The binder covers a patch on the transcriptional regulatory protein CseB formed by two helices and the loops beside them. Leucine, methionine, proline and tyrosine give this surface an oily middle, with charged residues around the rim. The binder is a miniprotein of 65 residues that meets it mainly through its first helix, with help from its second.

Target sequence: MSLHLLLVDTDTDLLATLQRYLERAGYRVSTAESGPQCEEQIRECRPDVLVLEPALPDDWGIKLLKRYSDANAWISVPVVVLSRRSPKHFSIQIEPYHVKPISMSVLIESIEKMAHGSFLM

Starting binder: LTAIEETEGNIDIMTIAYKHWIDGGKNSKDPKERAEYKNEEVPLYGQKIKDSKALLAELERKAAQ

Co-folded model of the target and the binder:
């Protein structure tokens, strides 16, 4: 019944903080600190939404976006981008894209929108 | 989340981002990135944190009525 979120970011303080408040809001939350860890977790249990920081080492952020947001992928996971960098840095058009910091209400709204399509209402 | 819990979460997230912007901006080798962090984000974070703390205090005061 509750949505499962996978948060991917190298900032472990941010991961712990987001996990705490999102779990309080009723979500199941897993975290990954790297691209390889993210892929391992997705293989173990596909999340309902991936919350992704694309600024990961070795271009893992772009690799993950191409792999999971492509409509033709074997495993397609809705993605919410939450990044310390503006979208200009990546030259990509991915929505939703949020630059840190984000309010909890905006983050949750984006998560719900992606998990349930364009509108929940 | 209650309004108080949401405001507390927002403060915590902004505080982490503020530390990250300071450290990232100060230590970046790209001068455009340093200028972007310093001139656009760091002053805005400070004010947003102050405003959110004021909102939290007001929400707590109203809850105590």
């Amino acid at each position: 019944m509750s949505l499962h979120l996978l948060l991917v970011d190298t900032d472990t303080d941010l991961l712990a903080t987001l996990q705490r408040y999102l779990e309080r809001a009723g979500y199941r939350v897993s975290t990954a600190e790297s691209g390889p860890q993210c892929e391992e977790q997705i293989r173990e249990c596909r999340p309902d939404v991936l919350v992704l920081e694309p600024a990961l080492p070795d271009d893992w952020g772009i690799k993950l976006l191409k792999r999971y947001s492509d409509a033709n992928a074997w495993i397609s996971v809705p993605v919410v981008v939450l990044s310390r960098r503006s979208p200009k840095h990546f030259s990509i058009q991915i929505e939703p894209y949020h630059v840190k910091p984000i309010s909890m209400s905006v983050l949750i709204e984006s998560i719900e929108k992606m998990a349930h399509g364009s509108f929940l209402m | 989340l209650t309004a108080i819990e949401e405001t507390e979460g927002n403060i915590d997230i902004m505080t982490i981002a503020y530390k990250h912007w300071i450290d990232g901006g100060k230590n970046s080798k790209d001068p455009k990135e340093r200028a972007e962090y310093k001139n656009e984000e760091v002053p805005l974070y400070g004010q947003k944190i102050k405003d959110s703390k004021a909102l939290l205090a007001e929400l707590e005061r109203k809850a105590a009525q």

All structures and binding outcomes here are computer predictions, and none is a laboratory measurement. Each variant is compared with the template, meaning the best design up to that point.

## Methionine at position 5

What does E5→M do in the binder's first helix? Computed binding stays about level, and the template is kept. E5 lies against target R24 and forms a salt bridge with it, while methionine keeps only the packing. Binder E8 picks up a salt bridge to R24, which may compensate, and binder L1 loses touch with target R24 and M104.

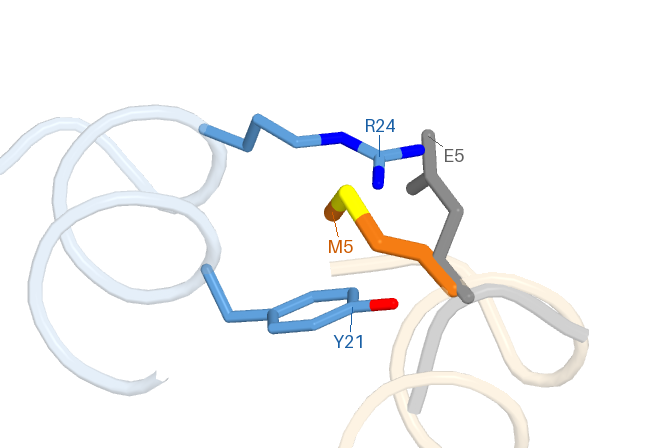
E5→M beside target Y21 and R24, with the old side chain gray, the new one orange and target residues blue. These views use one predicted model apiece and draw its polar contacts as dashes; the text goes by what most predictions agree on, which may be fewer bonds.

## Leucine at position 17

How does A17→L, further along that helix, fare? It is about equal by the score and is not adopted. Alanine rests on target P101, and leucine reaches K100 as well. Binder H20 gains a hydrogen bond to target D13 and binder K48 meets P101, but binder I13 loses that proline. The extra bulk seems to rearrange contacts without a net benefit.

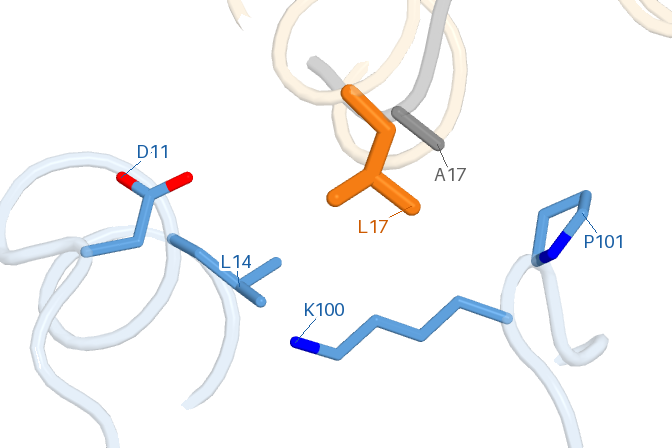
A17→L with target D11, L14, K100 and P101.

## Alanine at position 16

What follows from I16→A in the first helix? The change is predicted to impair binding, so isoleucine stays. I16 sits against target D13, L14 and T17, whereas the alanine variant has no reliable pose from which to read contacts. A lone methyl group probably cannot fill the space that the branched, oily side chain occupies.

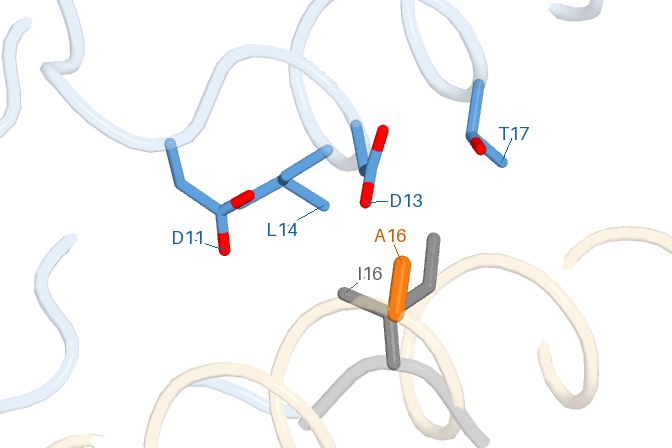
I16→A with target D11, D13, L14 and T17.

## Glycine at position 36

Does E36→G in the binder's second helix matter? Predicted binding hardly moves, and the template stands. Neither residue makes lasting contact with the target. Glycine tends to loosen a helix, but no such cost is evident here.

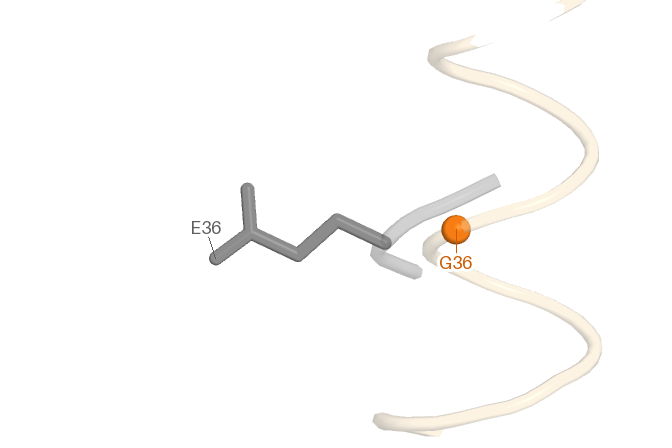
E36→G, with the old binder laid onto the new pose and no target residue near enough to draw.

## Tyrosine at position 21

What happens with W21→Y in the binder's first helix? Computed binding goes up sharply, and this variant becomes the template. Tryptophan leans on target R84, while the tyrosine only grazes target K100 and P101. Such light contacts do not account for the large gain. The smaller ring may let the binder settle more comfortably on the surface.

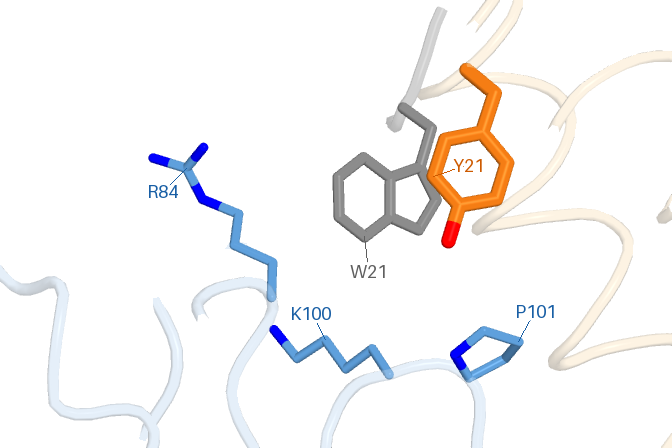
Binder W21→Y with target R84, K100 and P101.

## Leucine at position 8

What comes of E8→L in the first helix? The variant is neither superior nor inferior by the score, and it is set aside. Both side chains lie against target Y21, and binder E6 gains a hydrogen bond to the backbone of target S105. The carbon stem of glutamate apparently serves the tyrosine ring about as well as leucine does.

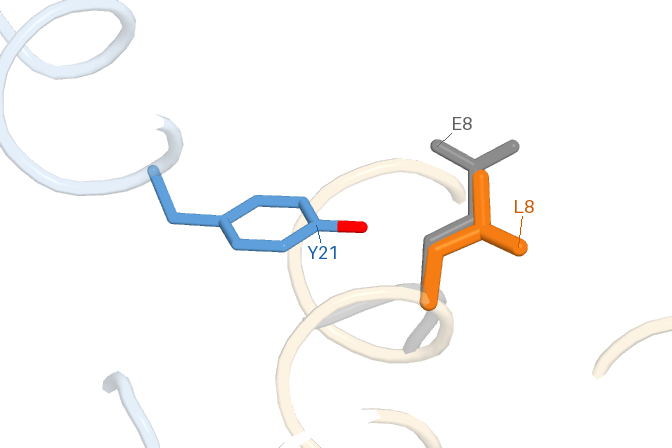
E8→L next to target Y21.

## Glutamine at position 6

How does the binder respond to E6→Q, near the start of that helix? Computed binding is much the same, so E6 remains. Glutamate hydrogen-bonds to target S105, while the uncharged glutamine simply rests against it. This suggests that neither the charge nor that bond is essential.

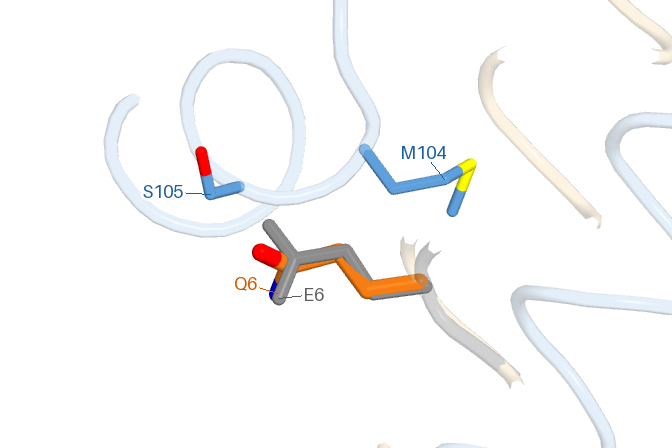
E6→Q with target M104 and S105.

## Methionine at position 9

What is the effect of G9→M in the first helix? Computed binding goes down steeply, and glycine is retained. G9 lightly brushes target Y21 and M104, and with methionine the complex has no dependable pose. The helix probably passes so close to the target here that a long side chain has nowhere to go.

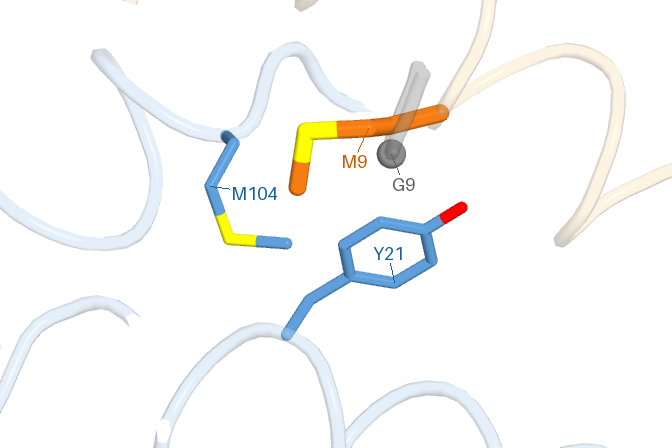
G9→M with target Y21 and M104.

## Leucine at position 41

Where does E41→L in the second helix lead? It is predicted to improve binding and joins the tyrosine in the template. Neither glutamate nor leucine holds a contact with the target, so the interface offers no direct explanation. Leucine favors helices and packs well against other oily groups, so it may steady the binder's own fold.

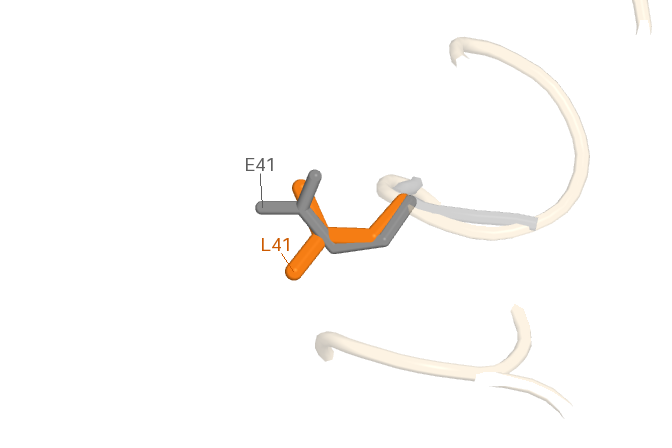
E41→L, with no target residue close enough to be drawn.

## Lysine at position 24

Does G24→K in the binder's first helix make a difference? The two designs are roughly tied by the score, and the template carries on. This position has no persistent contact with the target before or after the change, which may be why it accepts a long, charged side chain.

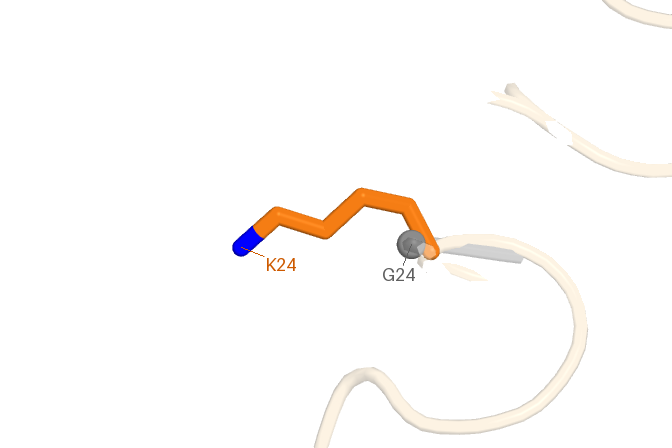
Binder G24→K, with no target residue within drawing range.

## Serine at position 45

How does Y45→S in the second helix turn out? The variant is far inferior by the score and is dropped. Serine still touches target P101, as tyrosine does, but binder I13 loses that proline. Binder H20 and Y21 now meet target R84, and the latter also packs against K100. Aromatic rings stack well on proline, so losing this broad face probably unsettles the fit in a way the new contacts cannot repay.

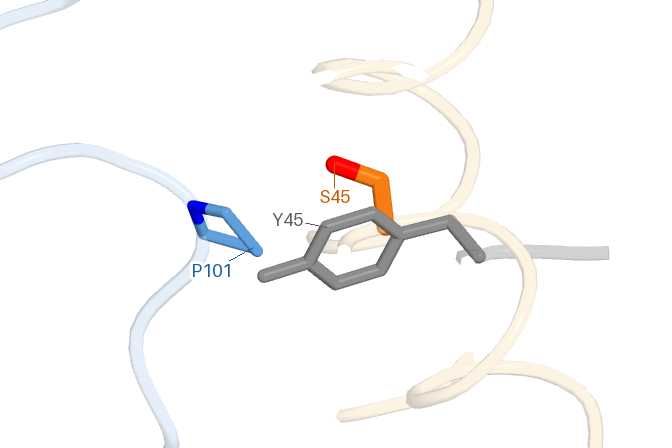
Y45→S beside target P101.

## Arginine at position 33

What does the charge reversal E33→R do in the second helix? It leaves predicted binding essentially unchanged and is not carried forward. In this template E33 only skims target R85, and arginine makes no stable contact. Although the pair forms a salt bridge in the starting design, it seems to contribute little here.

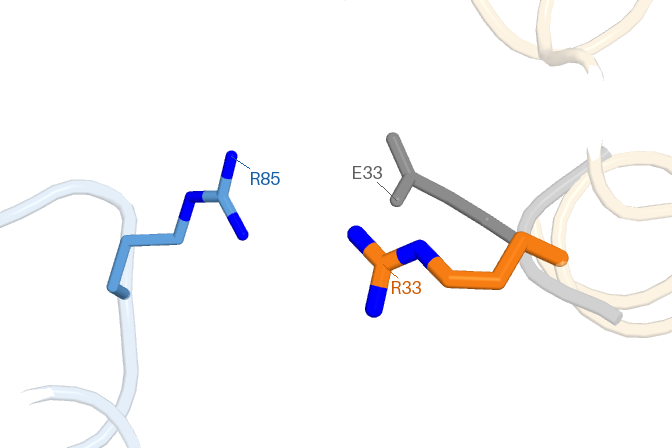
E33→R near target R85.

## Tyrosine at position 16

What results from I16→Y in the first helix? The change is predicted to impair binding severely, and I16 is kept. Tyrosine still meets target D13 and T17 but loses L14, the most hydrophobic of isoleucine's three partners. Since alanine also does worse, this site appears to need a particular size and shape, which a large flat ring does not supply.

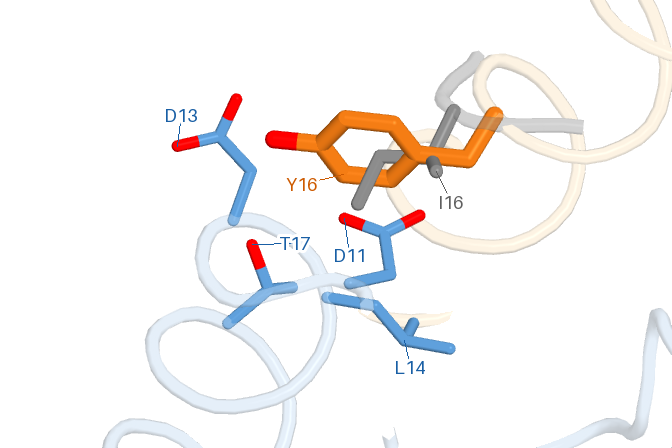
I16→Y with target D11, D13, L14 and T17.

## Glutamine at position 21

How does Y21→Q in the binder's first helix compare? Computed binding goes down by a wide margin, so the tyrosine stays. Its faint contacts with target K100 and P101 vanish, and glutamine finds no lasting partner. Those contacts alone hardly explain the drop. With tryptophan also well behind, the position may need a ring of moderate size.

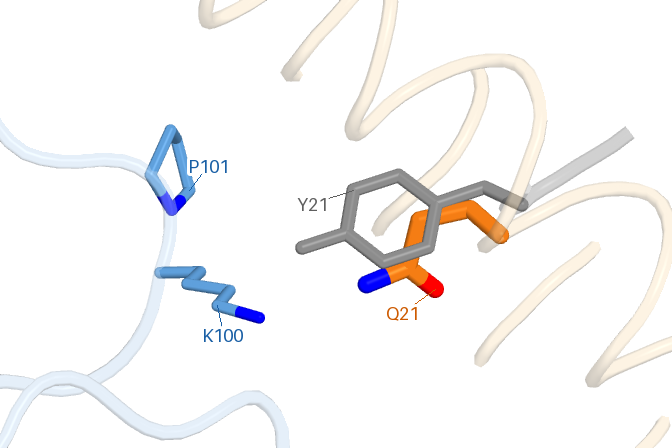
Binder Y21→Q with target K100 and P101.

## Position 5 revisited

What does E5→M do in a template that carries W21→Y + E41→L? The variant is superior by the score and becomes the new template. Here E5 has no salt bridge and only brushes target Y21 and R24. Methionine settles against R24, while binder L1 loses that contact. The same change is neutral in the starting design, perhaps because there it has a salt bridge to give up.

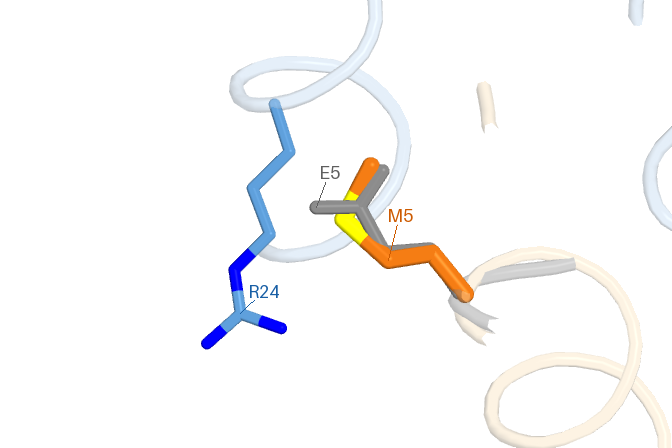
E5→M beside target R24.

## Glutamine at position 5

What about M5→Q at the same site? Computed binding goes down, and methionine is retained. Glutamine only just reaches target Y21 and R24, although binder L1 regains R24 and binder Y21 hydrogen-bonds to the backbone of target K100. The nonpolar methionine probably lies along arginine's carbon chain better than a polar amide does.

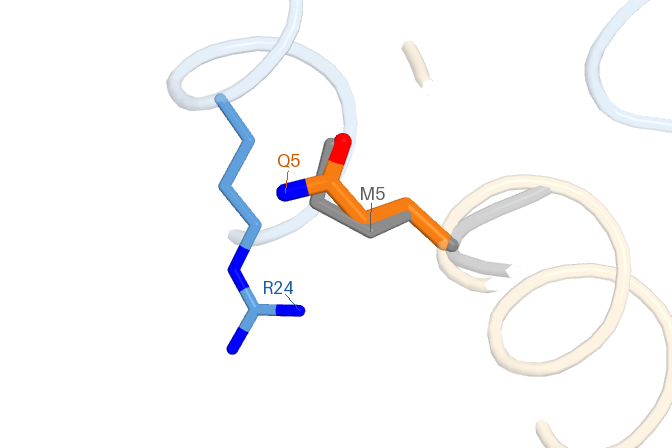
M5→Q beside target R24.

## The resulting design

The best design carries E5→M + W21→Y + E41→L. It is far superior to the start by the score, and its interface is predicted with confidence.

Final binder: LTAIMETEGNIDIMTIAYKHYIDGGKNSKDPKERAEYKNELVPLYGQKIKDSKALLAELERKAAQ

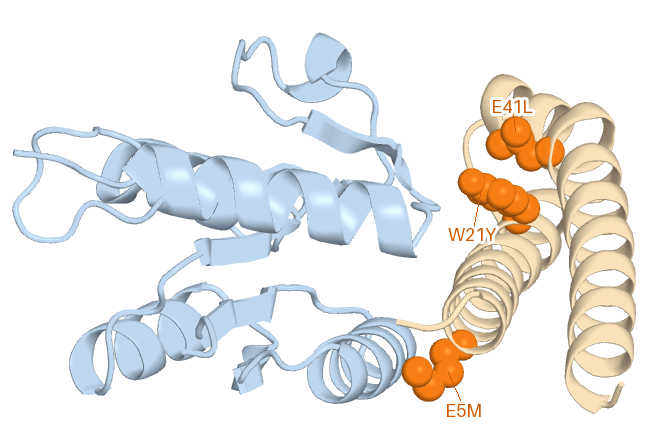
The final complex, with the target pale blue, the binder pale orange and the side chains that differ from the start as orange spheres.

## What the target wants

The predictions favor a close hydrophobic fit along the binder's first helix. Binder I16 covers target D13, L14 and T17, and its medium, branched side chain does better than alanine or tyrosine. Binder I13 meets target L18, P101 and M104. That proline also receives binder M14, A17 and Y45, where the aromatic ring is strongly preferred to serine. Glycine at binder position 9 appears to permit a close approach, and methionine at position 5 suits target R24 once the other two changes are present.

Polar contacts border this core. Binder N10 hydrogen-bonds to the backbone of target M104, and binder D12 pairs with target R20 and Y21, though neither is varied here. The links from binder E6 to target S105 and from binder E33 to target R85 seem replaceable.

The predictions also favor tyrosine at binder position 21 and leucine at 41, although neither has a firm target contact in the final model. They argue against bulk at binder position 9, a much smaller or larger residue at 16, loss of the ring at 45, tryptophan or glutamine at 21, and glutamine at 5.